The target is the Stage 0 sporulation protein A homolog from Roseburia sp. AM23-20.

Target sequence: MILTVGKKSGKKTEDISFAGKRILLVEDHPLNVIVAKGLLEKKQFEVVTAENGRKAVELVENFPEYYFDAVLMDIRMPVLDGIGAARELRALDREDVKDLPIIAMTANAGEEDRKQTREAGMNEHLAKPIDPKLLYATLQKFILS

Starting minibinder sequence: SDEARRLIRALRDGSADYDEAYALVRIFLREFYSPELLDDFDEWAARHPRDSPDAIEEIADWLERRVGGQ

The predicted pose of the binder on its target:
């Protein structure tokens, strides 16, 4: 007789682990960096930060292919904004950046913003302030599927 | 915790507006502490003027008293 202890199938966002996954967080406001980084590390991400779009592009260029599993990127930043950074990332002569998930963070999550981010090569957008449940569900969709 | 100390310092540096600071502190308390502490914060904030020139500093002071331990 084989006894099987059944467990409910199904995975909730609070049970998700991103151990071994790396994310590039692109955000110029210290308060937002602290909260977003904390949320990501709570789910075991390794987090690298960039303070603007220029630094984000430089980091990806200087790291090995497939080093980052996703980019979480604010739209409005000094030096190079998130739209410009996404375009530059997609234009790099590297295989990994073709399918690298780029998730925008925006104060305005309307249809106009969605069109603009999609045209720049971003995969999804999240409204600020970031809802932790939506953040984790979005990252699960693009990284763990 | 180091994250709490960094948050308190960032609040005091004065770069965020009140609505942003309030929302981020609420997320921080919910995710890293408890619903009870979040309720305490909301009750405290309801009694403290948001349009005061010191409103964000008062949030930082409140946070330091509750979670800013060594």

All structures and binding effects described here were predicted by computation, not measured in a laboratory.

## Step 1: L7M

L7, in the binder's first helix, rested against target residues L31 and I34. Changing it to methionine was predicted to improve binding, and the edit was carried forward. M7 kept both contacts and added the target's V35. Its longer, unbranched side chain probably reached further across this hydrophobic patch while staying flexible enough to fit.

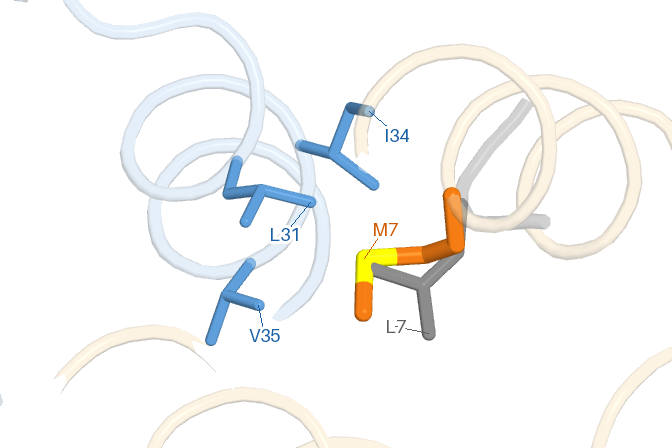
L7M beside target residues L31, I34 and V35, with the old side chain in gray, the new one in orange and the target's residues in blue. Only one of the repeated predictions is pictured each time, with dashes for its possible hydrogen bonds; the discussion ignores those that don't recur across predictions.

## Step 2: E31K

The binder's E31, in the second helix, lay against the target's L39 and P132, and held target K42 through a salt bridge and a backbone hydrogen bond. With lysine here, predicted affinity decreased sharply, and the edit was dropped. The variant had no reliable binding pose. Reversing the charge would remove the salt bridge and place two positive groups together, a likely cause of the loss.

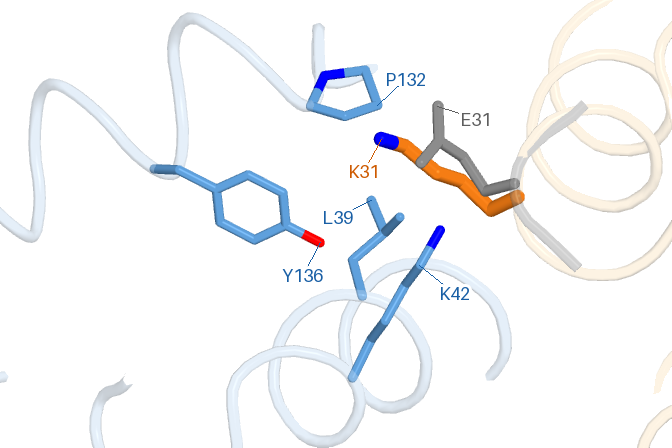
E31K laid onto the earlier design's pose, with target residues L39, K42, P132 and Y136.

## Step 3: A16V

A16, in a binder loop, only grazed the target's H29 and L31. The valine variant came out behind the best design so far in the prediction, so alanine stayed. V16 made firmer contact with target L31, which does not explain the decline. A side chain that branches close to the backbone may have suited the loop poorly.

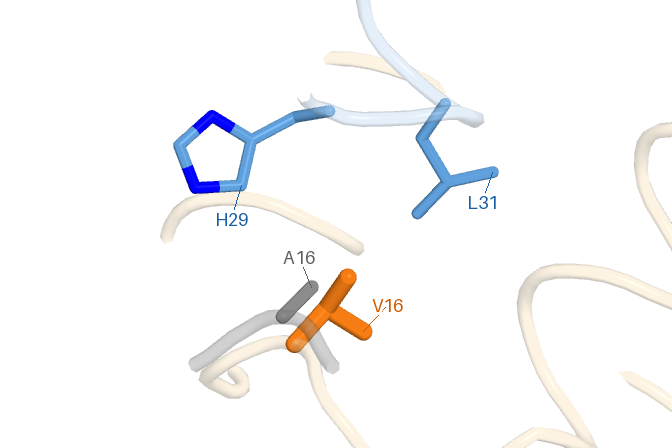
A16V next to target residues H29 and L31.

## Step 4: A16F

The same loop alanine, at the fringe of target H29 and L31, was changed to phenylalanine. Predicted affinity stayed about the same, and the edit was not kept. The ring settled against the target's H29, P30 and L31, but the binder's M7 lost L31 and V35, and its A10 lost L31. New packing at the loop seems to have been offset by poorer packing along the first helix.

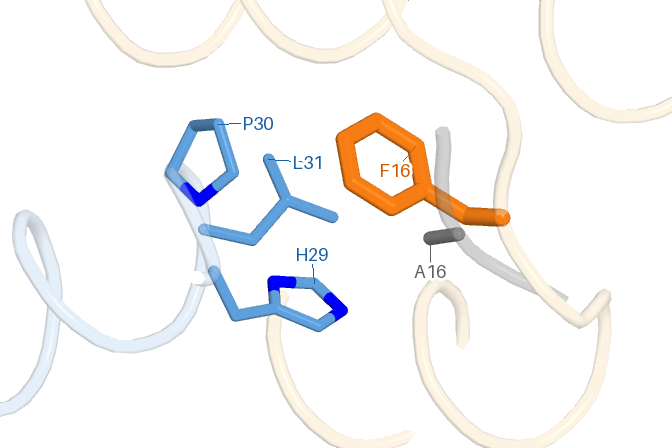
A16F with target residues H29, P30 and L31.

## Step 5: L11V

L11, in the binder's first helix, touched the target's L31. Shortening it to valine was computed to be unfavorable, and leucine was retained. V11 still reached L31, and the binder's A10 gained a contact with target P30, so the contacts alone do not account for the result. Valine offers less hydrophobic surface and is less suited to a helix than leucine, and either could have mattered.

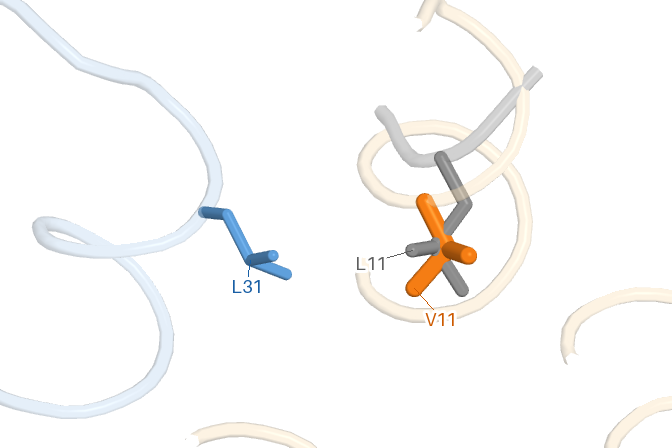
L11V beside target residue L31.

## Step 6: I27W

In the best design so far, I27 of the binder's second helix sat against target V35. Tryptophan in its place was predicted to impair binding severely and was discarded. No dependable pose emerged for the complex. The double ring was probably too large for the space that isoleucine occupied between the two proteins.

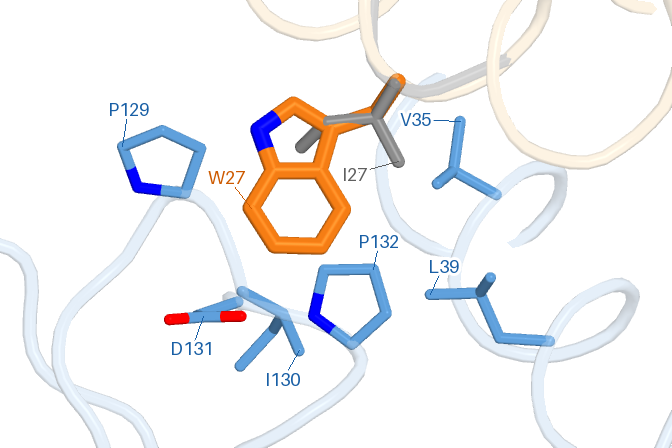
I27W superimposed on the earlier design's pose, among target residues V35, L39 and P129 to P132.

## Step 7: A10K

The binder's A10, a small residue in the first helix, contacted target L31. Its lysine variant came out far behind in the prediction and was set aside. K10 touched the target's P30, L31 and I34, while the binder's M7 lost I34. Lysine likely brought a charge onto a nonpolar patch with no partner for it, and its length may have disturbed the neighboring packing.

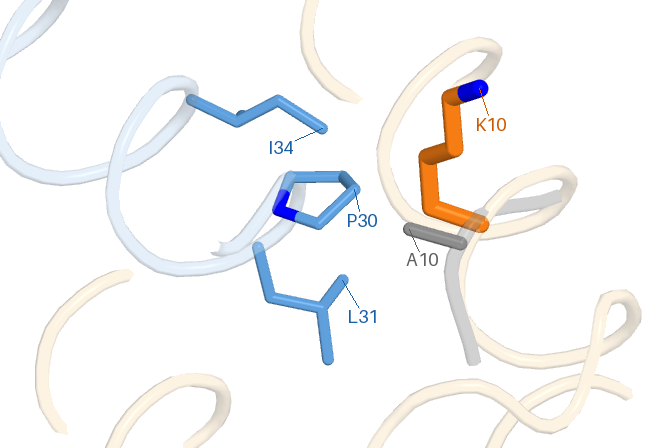
A10K with target residues P30, L31 and I34.

## Step 8: M7W

The binder's M7, which spanned target L31, I34 and V35, was changed to tryptophan. The edit was computed to be strongly unfavorable, so methionine remained. The prediction could not place this variant on the target with confidence. Leucine and methionine had both fitted here, which suggests room for an aliphatic chain but not for a broad, rigid ring system.

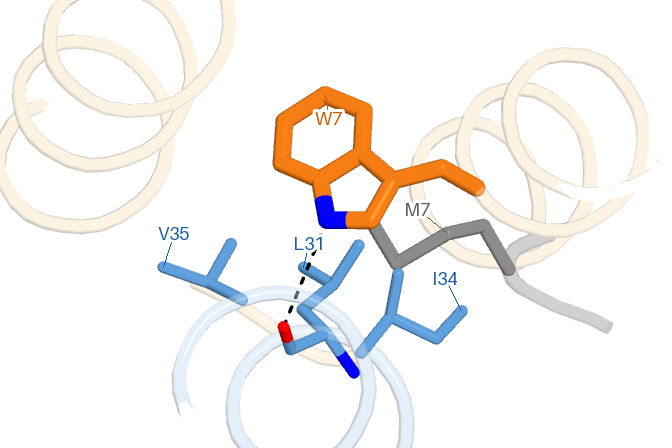
M7W beside target residues L31, I34 and V35.

## Step 9: A16K

Lysine replaced the binder's loop residue A16, which lightly brushed target H29 and L31. Predicted affinity decreased, and the edit was not adopted. K16 formed no lasting contact with the target, and elsewhere the binder's R30 came close to the similarly charged target K133. That repulsion may have contributed, though the cause is uncertain. Neither valine, phenylalanine nor lysine had offered a predicted advantage over alanine.

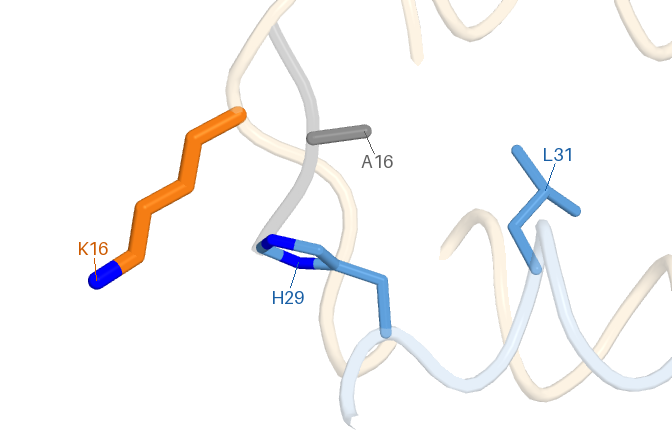
A16K near target residues H29 and L31.

## Step 10: I27F

The binder's I27, in contact with target V35, was changed to phenylalanine. Predicted affinity decreased steeply, and isoleucine was kept. As with tryptophan, the binding pose became uncertain. Both aromatic residues are hydrophobic, so the likely problem was their size and flat shape in a space suited to a compact side chain.

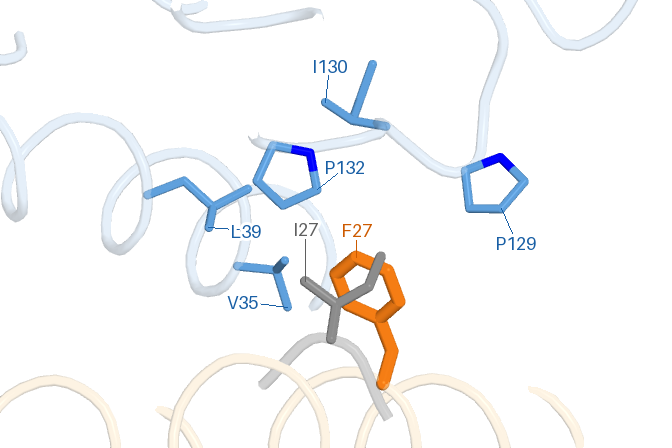
I27F with target residues V35, L39, P129, I130 and P132.

## Step 11: E31R

Arginine replaced the binder's E31, which touched target L39 and P132 and made the salt bridge and backbone hydrogen bond to target K42. This was predicted to impair binding greatly, and the edit was rejected. Again no trustworthy pose was found. The matching results for lysine and arginine point to a conflict between positive charge here and the target's K42.

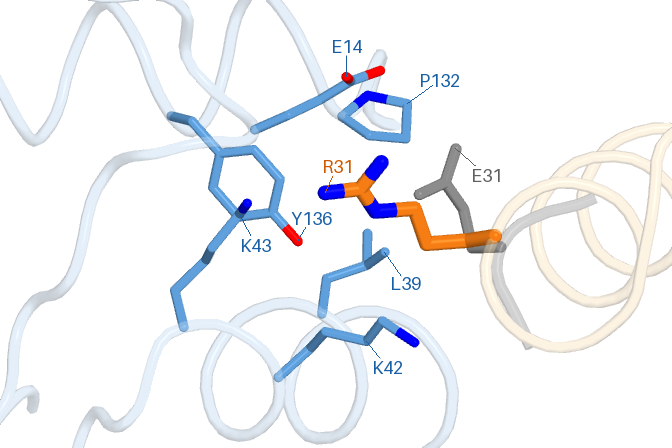
E31R with nearby target residues including L39, K42, K43 and P132.

## Step 12: F28L

F28, in the binder's second helix, had no consistent contact with the target. With leucine there, the design came out behind in the prediction, so phenylalanine stayed. L28 made no regular contact either, but the binder's M7 lost target I34 and V35. The ring may have supported the packing between the binder's helices and thereby held M7 in position.

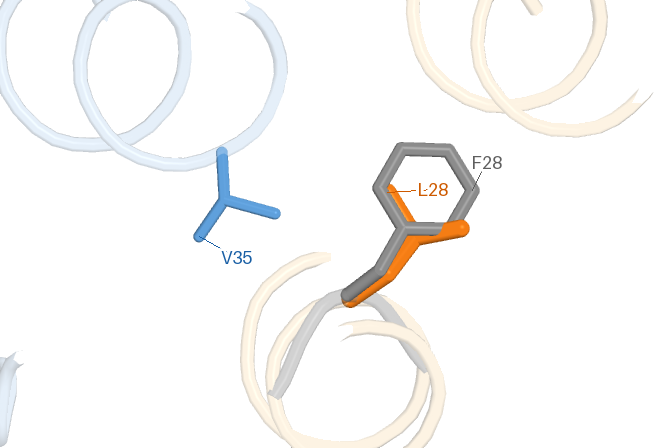
F28L near target residue V35.

## Step 13: E3L

E3, near the start of the binder's first helix, lay close to the target's E41, another negative residue. Replacing it with leucine was computed to be favorable, and the variant became the best design so far. L3 rested on target I34. The edit both removed a likely repulsion and extended the hydrophobic face of the helix, and the two effects cannot be separated here.

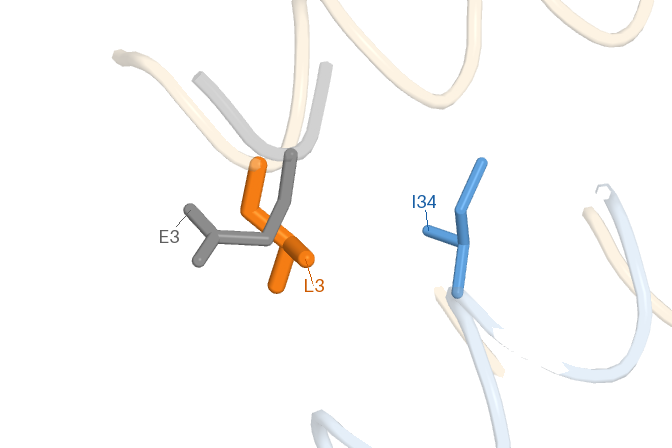
E3L beside target residue I34.

## Step 14: L24S

L24, in the binder's second helix, nestled against target L31, N32 and V35. Serine at this position was predicted to impair binding and was not carried forward. S24 touched only L31, and the hydrogen bond from the binder's E20 to target N32 disappeared. The small polar side chain probably left this part of the interface underfilled.

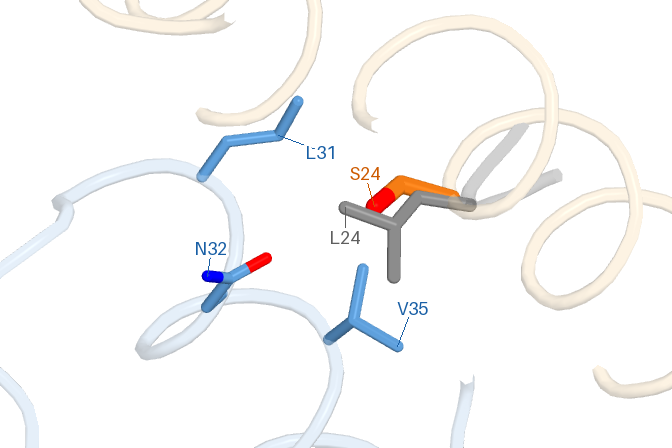
L24S with target residues L31, N32 and V35.

## Step 15: E20L

The binder's E20, also in the second helix, formed a hydrogen bond with target N32. Predicted affinity decreased when it became leucine, so glutamate was retained. L20 leaned on the target's H29 instead, and the binder's I27 lost target V35. Leucine's side chain cannot hydrogen bond, and its new contact apparently did not make up for the losses.

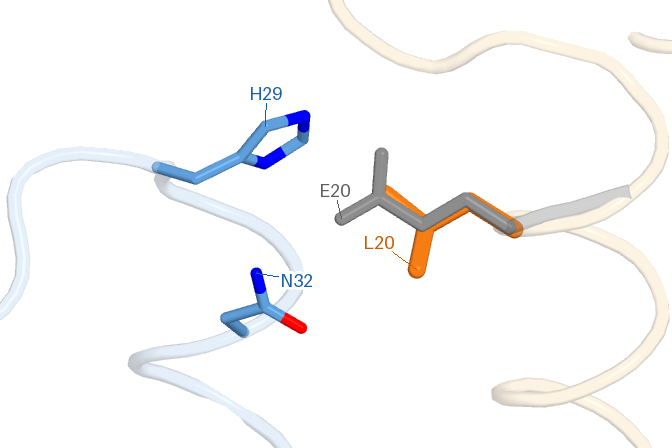
E20L beside target residues H29 and N32.

## Step 16: L24H

Histidine replaced the binder's L24, which contacted target L31, N32 and V35. The edit was computed to be unfavorable and was dropped. H24 kept all three contacts and formed its own hydrogen bond to N32, while the binder's A10 gained target P30. However, the binder's E20 lost its bond to N32. Histidine may simply have exchanged one hydrogen bond for another while putting a polar ring against hydrophobic residues.

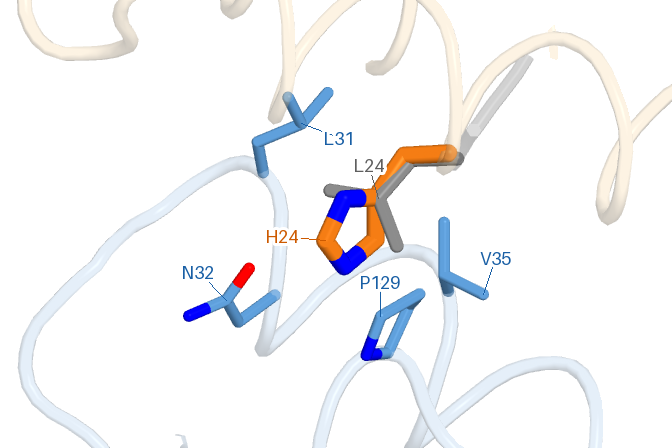
L24H among target residues L31, N32, V35 and P129.

## Step 17: L24F

The same leucine, lying on target L31, N32 and V35, was changed to phenylalanine. This variant came out far behind in the prediction, and L24 stayed. F24 retained those contacts and reached the target's P129 as well, but the bond between binder E20 and target N32 was again lost. All three replacements broke that bond, which suggests that leucine's size and shape let the surrounding residues sit well, whereas the bulky ring crowded them.

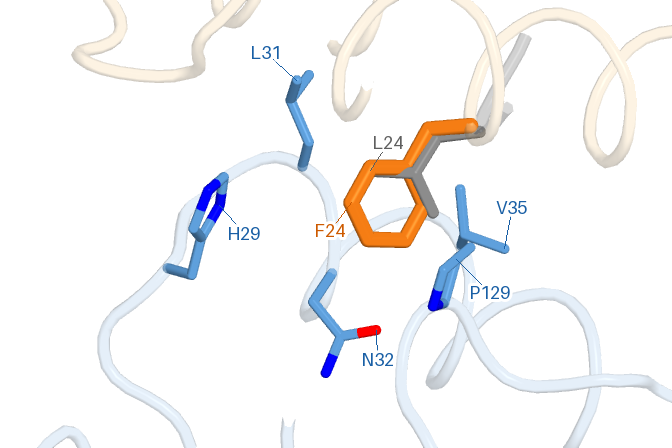
L24F with target residues H29, L31, N32, V35 and P129.

## Step 18: R6A

R6, in the binder's first helix, touched target I34 and lay near the target's positively charged K37. With alanine in its place, predicted affinity increased, and the edit was kept. A6 still contacted I34, with no charge to oppose K37. A methyl group seems to have been enough for packing, and relief from repulsion was the likely benefit.

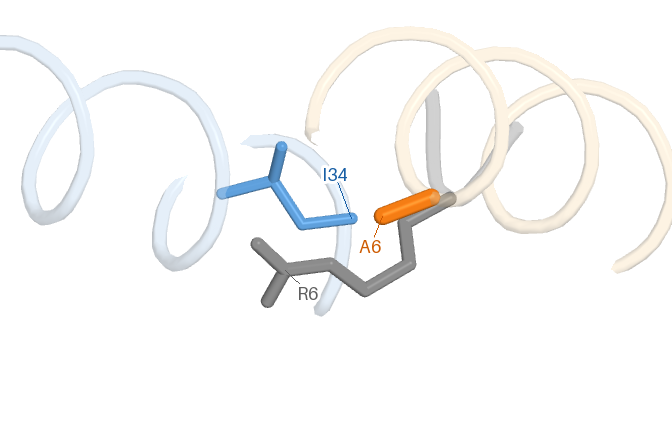
R6A beside target residue I34.

## The final design

The best design overall combined L7M, E3L and R6A. It came out far ahead of the starting design in the prediction, and its interface was modelled with confidence.

Final sequence: SDLARAMIRALRDGSADYDEAYALVRIFLREFYSPELLDDFDEWAARHPRDSPDAIEEIADWLERRVGGQ

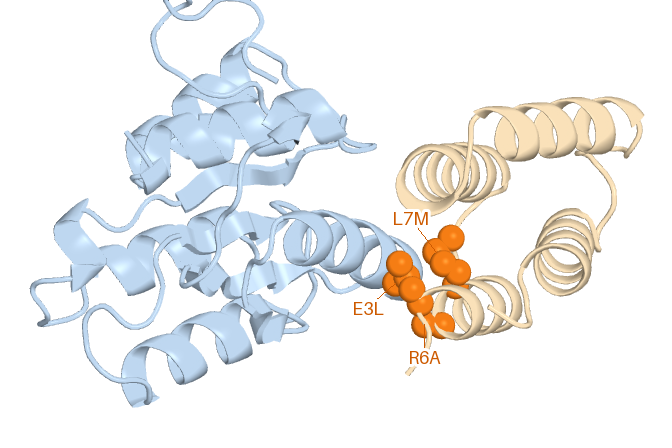
The whole final complex, with the target in pale blue, the binder in pale orange and the side chains that differ from the start as orange spheres.

## What the target wants from a binder

The predictions favor a nonpolar face on the binder's first helix, covering the target's P30, L31, I34, V35 and G38. Leucine suited binder positions 3 and 11, flexible methionine suited 7, and small alanine suited 6 and 10. Charges along this face are best avoided where they meet a like charge, as at target E41 and K37, or land on the hydrophobic patch.

On the second helix, the predictions favor medium-sized aliphatic residues: L24 against target L31, N32 and V35, and I27 against target V35, L39 and P132. Glutamate was favored at binder position 31, where it paired with target K42, and either positive residue there was strongly disfavored. The binder's A23 on target P129, and its F32 on target G38, L39 and K42, completed the interface but were never varied. Binder R30 remained near target K133, an untested possible repulsion.

Glutamate was preferred to leucine at binder position 20, although its bond to target N32 was not evident in the final model. Phenylalanine was preferred to leucine at 28, possibly as internal support, and alanine was sufficient at 16. Large aromatic residues at 7, 24 and 27 are to be avoided, since each one tried caused a large predicted loss of binding.